# Fitting a nanobody to a CarD family regulator

The target is a CarD family transcriptional regulator from Eubacteriales bacteria, possibly a single domain of the full protein. The site is a mostly helical surface that runs out to the C-terminal tail, with leucines set among charged and polar side chains.

Target sequence: MFHIGDQIVHPLHGAGVIEDIVERTIDGTPAQYYALRPAFGDTQLFIPVDSCEKLGIRPVCSRAQAEAFLHKLDDVARSEDKGWNQRYRENMLHIRSGDLLEVAQVVKNLAERDRERGLSTGEKKMLASAKQILASELAFSLGISPEEAGNLIRQRLCI

The binder is a 122-residue nanobody, whose variable loops are called CDR1, CDR2 and CDR3.

Starting sequence: QWQLVESGGGLVQAGGSLRLSCTASGFTLRYLNVGWYRQTAGNEREWVAFISFEGSTDYADSVKGRFTISRDNAKNTVYLQMNSLKPEDTAVYYCATGRYPRTKKPSPGGYWGQGTPVTVSS

In silico complex, binder last:
């Protein structure tokens, strides 16, 4: 159960702050929703309270956990290339996992591919989303701006 | 504007000491790894020293025991204390961010300073 003011992570939309808990009636069924303000963008997201575990919603990591992640980030290396379709599906699974190192691996692989060969439109969107997911959580956990968090990721992944 | 600025270079006699500073403006060094490099005319930049965001250090064999890298996150600055200087230490010294700990080369996306010249006379 989360409270107003809690900082949480959505695996696909990134980190944000719970601004409200509201009741909505959809198809005659009343349910409670978290009103989430993501770190990036102006649009609130409404997440059913009862779906948080299923969706993989979790608190942002602690400062200590973020620093441990940054330490491990120095060891992230580009993986070997595979076929486009298999690679795209695997990247989506890594992002949906909510694991910071798995998302960082996606960012590293796609950013370096973009420099060498370019990315498809779908891959460009995936790269942008993965960067925002990482930057948003680090911004909250480390107490830095989203812009500073983005720069930190770029520098630490050497991209 | 995001910049690194080196300072503290100059002319010194062999056996002397200098302290170089690398200060960031427009961004924080707190969570960044920083390296010092040096370059003599006609040669590639040579790695000198490294400090991780956590404070772990490493040095090139040629300067081990003589140079000490440190950081002061409150001043947004990394220092290179150079003792027992030799004429072969004569170079332009650069600091850079984005250095990955397993490689001693700067990353493509790293920030560099303009350099500070150091001359060690015999």
């Amino acid at each position: 159960m989360f409270h107003i003011g809690d900082q949480i992570v959505h695996p696909l939309h990134g980190a944000g702050v719970i601004e409200d808990i509201v009741e909505r009636t959809i198809d005659g069924t009343p349910a409670q929703y978290y009103a989430l303000r993501p770190a990036f963008g102006d649009t609130q997201l409404f997440i059913p309270v009862d779906s948080c575990e299923k969706l993989g919603i979790r608190p942002v990591c602690s400062r200590a956990q973020a620093e441990a992640f940054l330490h491990k980030l120095d060891d992230v290396a580009r993986s070997e290339d595979k076929g486009w379709n298999q690679r795209y599906r695997e990247n989506m699974l890594h992002i949906r996992s909510g694991d910071l190192l798995e998302v960082a691996q996606v960012v590293k692989n796609l950013a370096e591919r973009d420099r060498e060969r370019g990315l498809s439109t779908g891959e460009k969107k995936m790269l942008a989303s993965a960067k925002q997911i990482l930057a948003s959580e680090l911004a909250f956990s480390l107490g830095i701006s989203p812009e500073e968090a983005g720069n930190l990721i770029r520098q630490r992944l050497c991209i | 504007q995001w910049q690194l600025v080196e300072s503290g270079g100059g002319l010194v006699q062999a056996g002397g000491s200098l302290r170089l500073s690398c200060t960031a403006s427009g961004f924080t060094l707190r969570y960044l790894n920083v390296g010092w490099y040096r370059q003599t005319a006609g040669n590639e930049r040579e790695w000198v020293a490294f400090i991780s965001f956590e404070g772990s250090t490493d040095y090139a064999d040629s300067v081990k025991g003589r140079f000490t890298i440190s950081r002061d996150n409150a001043k947004n600055t990394v220092y290179l204390q150079m003792n027992s200087l030799k004429p072969e230490d004569t170079a332009v010294y650069y600091c850079a961010t984005g250095r990955y700990p397993r490689t001693k080369k700067p990353s493509p996306g790293g920030y560099w300073g303009q350099g500070t010249p150091v001359t060690v006379s015999s």

Residues are numbered sequentially along each chain, without an antibody numbering scheme. Every structure and outcome here is a computer prediction, with no lab measurement behind it. Each mutant is built on the current lead, the best design so far, and compared with it.

## The polar side of the site and the target's tail

Binding is evaluated for Thr97His, Pro101Lys and Arg102His together, which are predicted to hurt it. In the starting CDR3, Thr97 hydrogen-bonds to target Gln155, Pro101 grazes target Asp74, and Arg102 rests against target Asp75. The mutant has no reliable placement on the target, so its new contacts are unknown and no single change can be blamed.

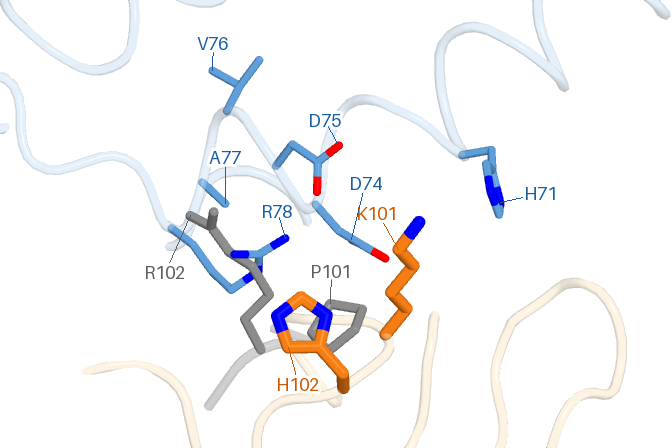
Pro101Lys and Arg102His near target His71, Asp74 and Asp75, with old side chains in gray, new ones in orange and target residues in blue. These views use one predicted model apiece and draw its polar contacts as dashes; the text follows the consensus of the predictions, so the two can differ.

For the binder carrying Asn33Gln and Ser107Ile, predicted association is disfavored relative to the current lead. Asn33 in CDR1 hydrogen-bonds to target Asp74, while Ser107 in CDR3 lies against target Cys158. Both replacements are larger and may fit poorly, though the modelled complex is too uncertain to show this.

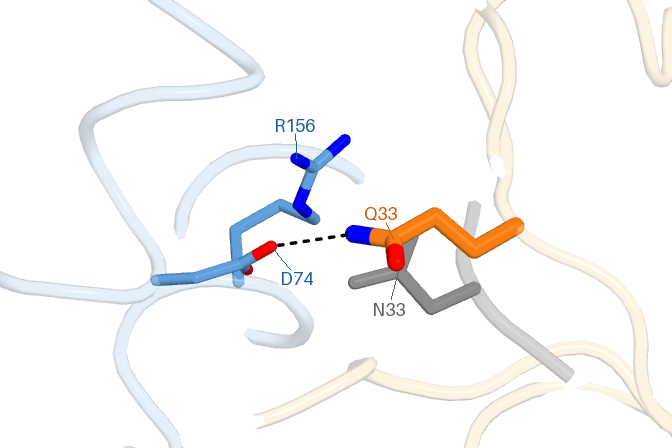
Asn33Gln with target Asp74 and Arg156.

The modelled grip of the Tyr111Asp mutant on the target loosens. Tyr111, at the end of CDR3, hydrogen-bonds to target Asn151 and Arg154 and leans on Asn151 and Gln155. Aspartate might seem a natural partner for the arginine, but no dependable pose emerges. It probably lacks the reach and broad surface of the ring.

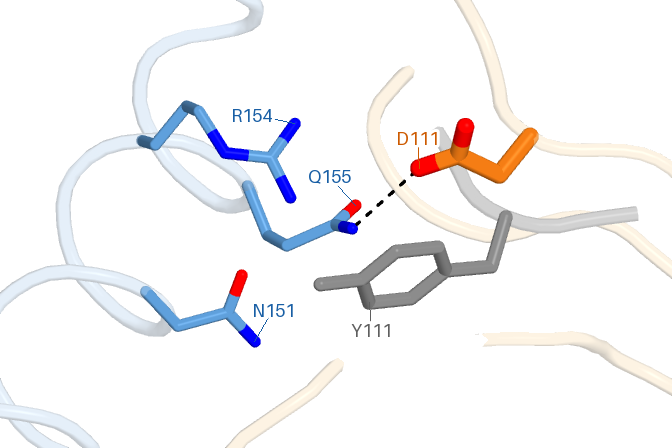
Tyr111Asp with target Asn151, Arg154 and Gln155.

From what the model says, Gly98Tyr likely diminishes binding. Gly98 in CDR3 only brushes target Gln155, and the mutant cannot be placed with confidence. A light contact need not mean spare room, and a large ring here may crowd the interface or distort the loop.

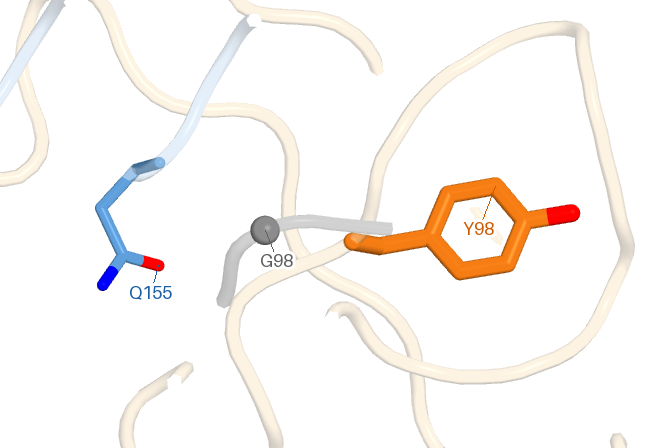
Gly98Tyr, laid onto the earlier design's pose, beside target Gln155.

When Phe27Ala and Tyr111Asn are introduced, the predicted complex is weaker. Phe27 in CDR1 makes only glancing contact with target Asn151, and the mutant's pose is unresolved. Losing the tyrosine's hydrogen bonds and packing would fit the Tyr111Asp result, although removing the phenylalanine could also unsettle CDR1.

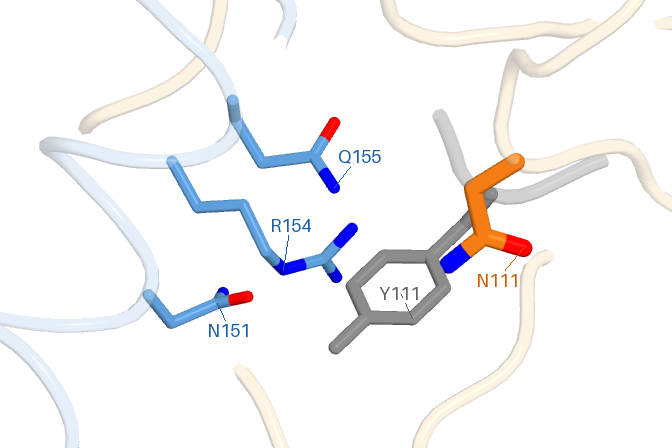
Tyr111Asn, laid onto the earlier design's pose, with target Asn151, Arg154 and Gln155.

## The leucine patch

With Tyr31Phe and Leu32Ala in place, the target is expected to be engaged less well than by the current lead. In CDR1, Tyr31 nestles against target Glu67, Leu70, Leu142 and Leu152, hydrogen-bonding to Arg63 and Glu67 and, through its backbone, to Arg156. Binder Leu32 covers target Leu152 and Gln155. The changes remove a hydroxyl and some nonpolar bulk, and without a trustworthy new pose, either loss could be responsible.

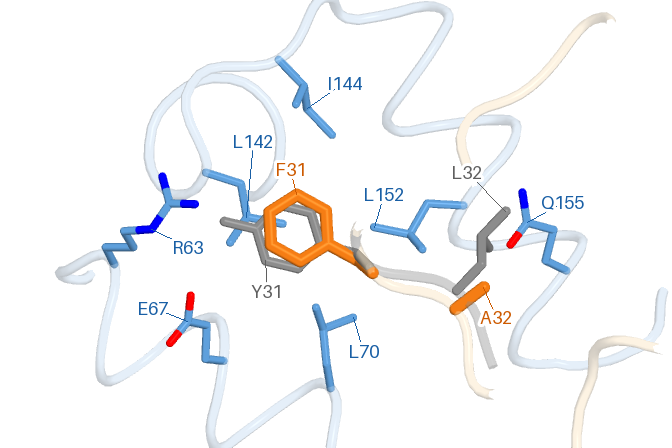
Tyr31Phe and Leu32Ala with target Arg63, Glu67, Leu70, Leu142, Leu152 and Gln155.

Binding is evaluated for Phe53Val, which hurts it in the prediction. Phe53 in CDR2 spreads across target Glu67, Leu70, His71 and Arg156, whereas the valine mutant finds no convincing placement. Valine is also hydrophobic, but its short, branched side chain probably cannot span this surface. The starting design remains the current lead.

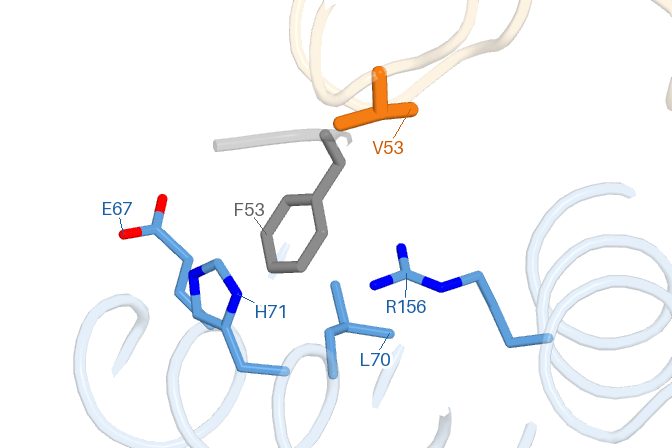
Phe53Val with target Glu67, Leu70, His71 and Arg156.

## CDR3 and CDR1 across the site

For the binder carrying Arg99Val, predicted association is strongly favored over the current lead. Arg99 in CDR3 has no lasting contact with the target, and valine merely skims target Cys158, so the contacts do not explain a gain this large. An effect on the loop's shape or charge is possible. This mutant becomes the current lead.

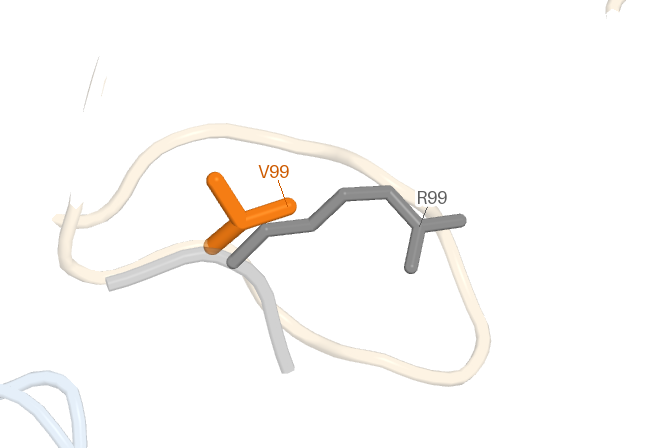
Arg99Val, with no target residue close enough to be drawn.

The computed grip of the mutant with Tyr31Asn and Ser107Tyr loosens greatly. It gives up the ring that sits on the target's leucine patch and adds one near the target's tail, where a small serine stood. No reliable pose results. Lost packing in CDR1 and crowding in CDR3 are both plausible causes, and neither change is kept.

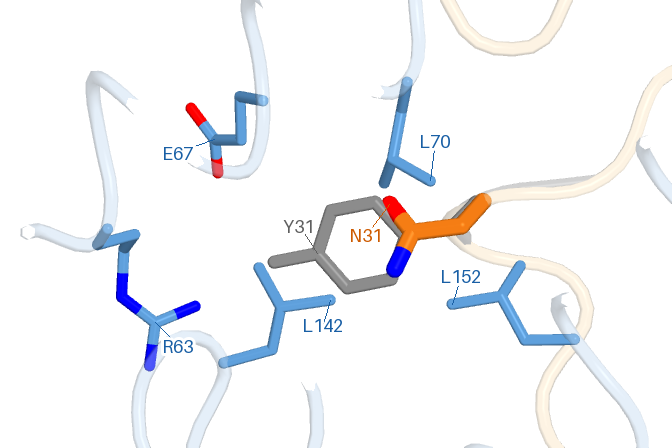
Tyr31Asn, laid onto the earlier design's pose, with target Arg63, Glu67, Leu70, Leu142 and Leu152.

According to the model, Tyr100Asn with Pro101Arg likely enhances binding. In CDR3, Tyr100 lies against target Cys158 and hydrogen-bonds to its backbone, while Asn100 bonds to the backbone of target Asp74 instead. Pro101 simply rests on Asp74, but Arg101 adds a salt bridge to it, along with packing and a hydrogen bond to target His71.

Elsewhere, binder Pro108 gains contact with target Ile159, while binder Gly98 loses its backbone bond to target Gln155, among other adjustments. The new charge pair is an appealing explanation, though it cannot be separated from the change at position 100. Both are carried forward.

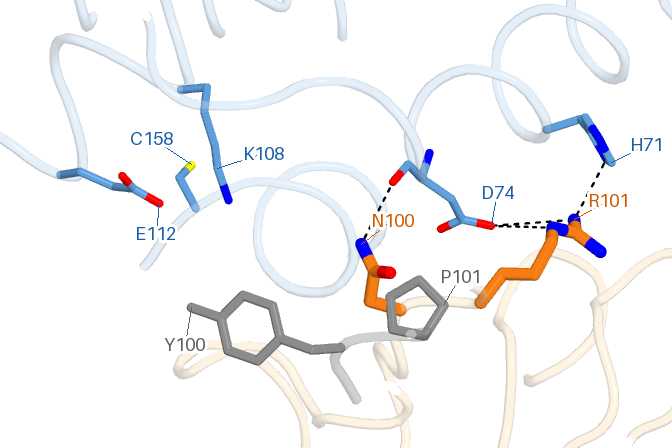
Tyr100Asn and Pro101Arg with target His71, Asp74 and Cys158.

When Lys105Arg, Ser107Gly and Gly110Ala are introduced into CDR3, the modelled complex is tighter. Position 105 has no persistent target contact before or after. Gly107 gives up serine's hydrogen bond to the backbone of target Gln155 and just grazes Cys158. Ala110 brushes target Gln155, much as glycine does.

Meanwhile, binder Trp2 regains contact with target Glu147, Phe53 with target Arg156, and the Gly98 backbone with target Gln155, while the hydrogen bonds from Asn100 to target Asp74 and Arg101 to target His71 disappear. The loop may be settling differently as a whole. All three changes join the current lead.

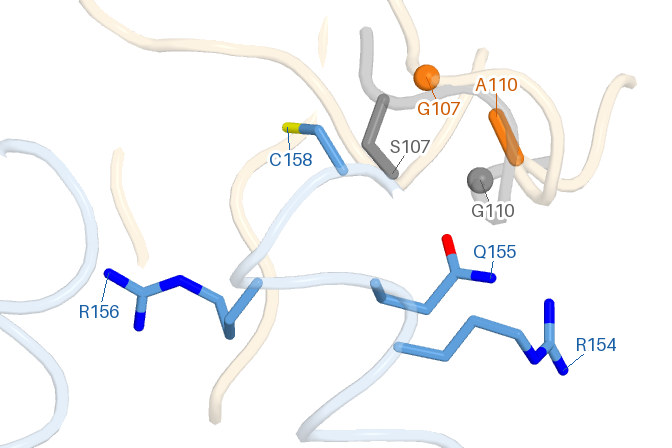
Ser107Gly and Gly110Ala with target Arg154, Gln155, Arg156 and Cys158.

With Ala110Ser in place, the target is predicted to be engaged about as well as by the current lead. Either residue makes only faint contact with target Gln155, so the added hydroxyl appears to have little to do. Alanine stays.

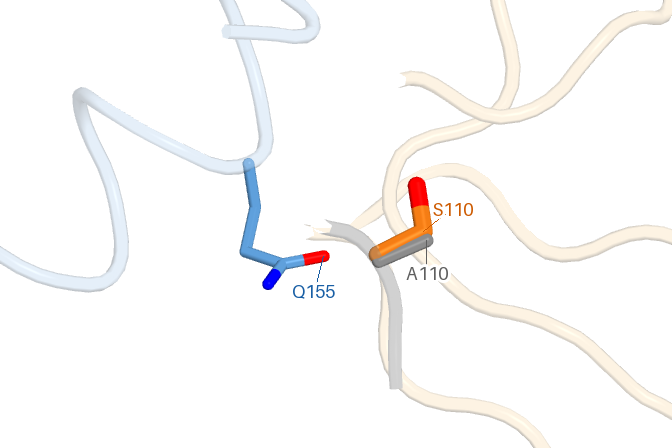
Ala110Ser beside target Gln155.

Binding is evaluated for Arg101Ala, Gly107Ser and Pro108Arg, which together are predicted to hurt it badly. Ala101 still touches target Asp74 but cannot form the salt bridge, and Ser107 presses against target Cys158. Pro108 lies on target Arg115 and Ile159, whereas Arg108 loses the isoleucine and brings its positive charge close to Arg115. A lost attraction and a new repulsion could both contribute, and the current lead stands.

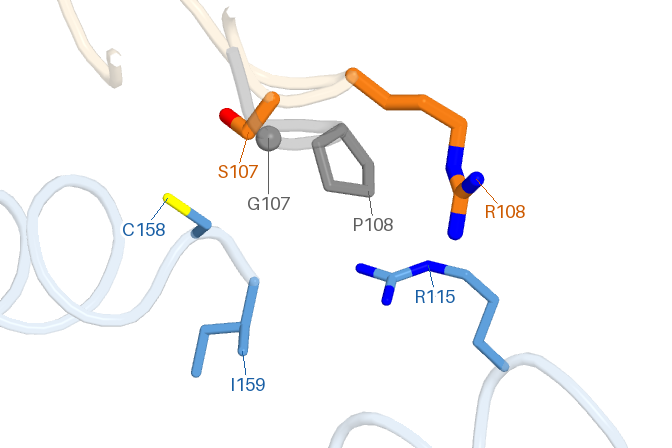
Pro108Arg and Gly107Ser with target Arg115, Cys158 and Ile159.

For the binder carrying Tyr31Asp, computed association is strongly disfavored relative to the current lead. Of the tyrosine's contacts, aspartate retains only packing against target Leu152. The pose shifts, binder Phe53 leaves target Leu70, and binder Arg102 loses the salt bridge it makes to target Asp75 in the current lead. This mutant isolates position 31, where a short, charged side chain is probably a poor match for leucines and a nearby glutamate.

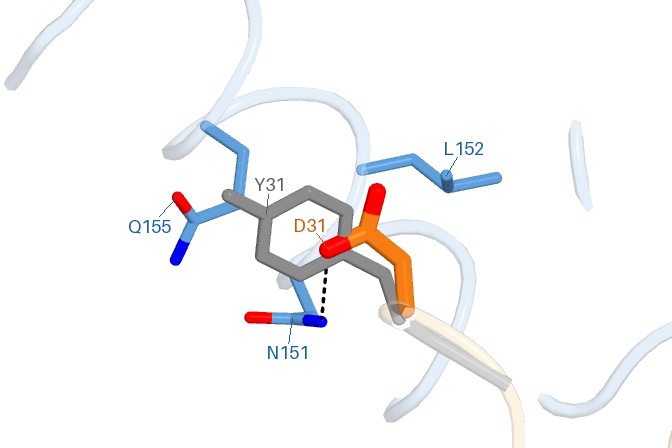
Tyr31Asp, with the old binder laid onto the new pose, near target Asn151, Leu152 and Gln155.

## The target's tail and the surface around His71

The predicted grip of the mutant with Gly98Ala and Gly107Ala loosens. Ala98 keeps the backbone hydrogen bond to target Gln155 and adds packing against Gln155 and Cys158. Ala107 also settles against Cys158, but binder Pro108 loses target Ile159. Added contact does not guarantee a better fit: the methyl groups may displace the loop or restrict backbone shapes that glycine allows. Both glycines stay.

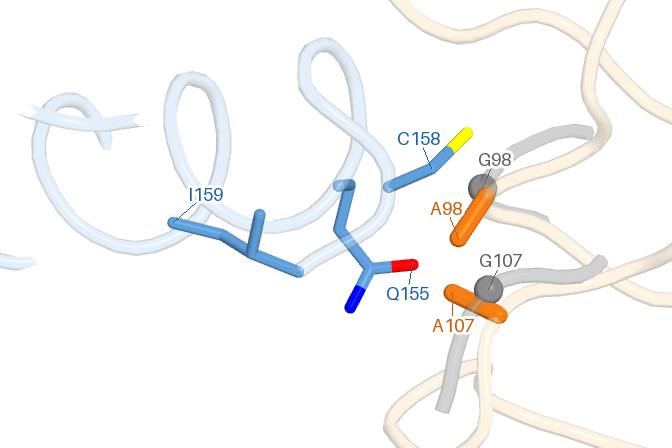
Gly98Ala and Gly107Ala with target Gln155, Cys158 and Ile159.

From what the model says, Phe53Met likely has little effect on binding. Methionine still reaches target Leu70 and Arg156, though it drops the contact with His71, and binder Arg102 loses its salt bridge to target Asp75. Set beside the valine result on the starting design, this suggests that hydrophobic reach matters more here than aromaticity. The current lead keeps phenylalanine.

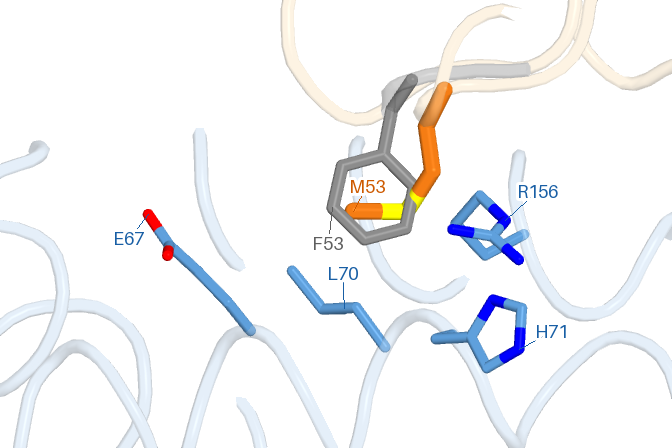
Phe53Met with target Glu67, Leu70, His71 and Arg156.

When Thr28Ser, Glu54Asp and Gly109Asn are introduced, the predicted complex is about as tight as before. In CDR1, Ser28 skims target Glu148 just as threonine does. In CDR2, Asp54 preserves glutamate's hydrogen bond and packing with target His71. In CDR3, Asn109 keeps the backbone bond to target Gln155 and loses the one to Arg154, but now lies against Ile159 and bonds to its backbone. These trades may roughly cancel, and the changes are not carried forward.

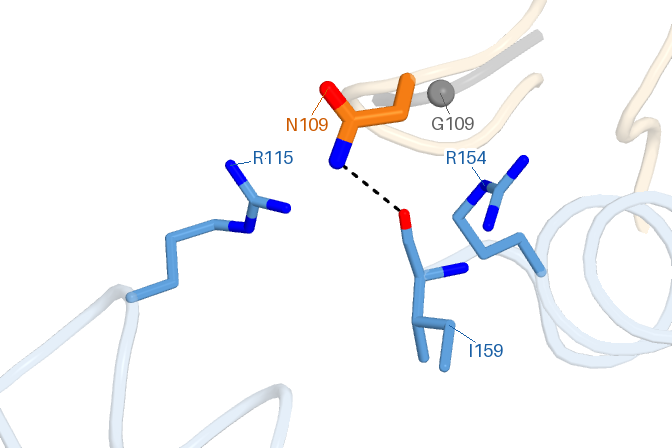
Gly109Asn with target Arg115, Arg154 and Ile159.

## The whole interface

The best design in the series carries Arg99Val, Tyr100Asn, Pro101Arg, Lys105Arg, Ser107Gly and Gly110Ala, all in CDR3. Its interface is modelled with confidence, and its predicted binding is far better than that of the starting design.

Final sequence: QWQLVESGGGLVQAGGSLRLSCTASGFTLRYLNVGWYRQTAGNEREWVAFISFEGSTDYADSVKGRFTISRDNAKNTVYLQMNSLKPEDTAVYYCATGVNRRTKRPGPGAYWGQGTPVTVSS

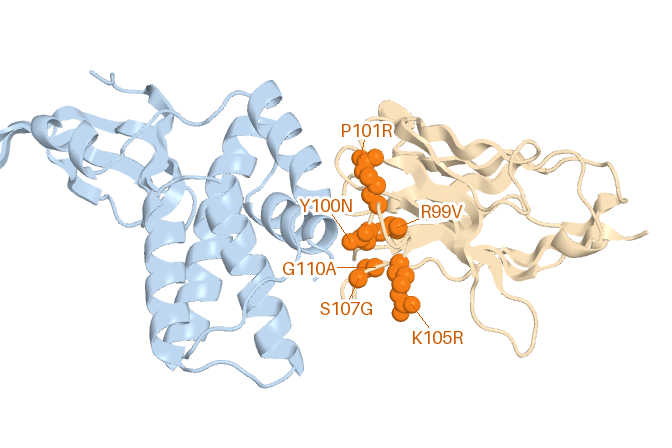
The final complex, with the target in pale blue, the binder in pale orange and side chains that differ from the start as orange spheres.

The predictions favor a binder that covers the target's leucine patch and hydrogen-bonds to the polar residues around it. Tyrosine at binder position 31 does both, with Leu32 alongside. Position 53 prefers a hydrophobic side chain with reach, such as phenylalanine or methionine, and position 111 prefers tyrosine against target Asn151, Arg154 and Gln155. Either glutamate or aspartate appears acceptable at binder position 54.

Within CDR3, the clearest single gain is valine in place of arginine at 99, although contacts do not explain it. The favored loop also has Arg101 facing target Asp74, Pro108 against target Arg115 and Ile159, and glycines at 98 and 107, preferences drawn mostly from combined changes. Position 110 accepts alanine or serine. The predictions argue against short polar replacements for Tyr31 or Tyr111, a short side chain at 53, added bulk at 98 and, more tentatively, bulk at 107 or a positive charge beside target Arg115.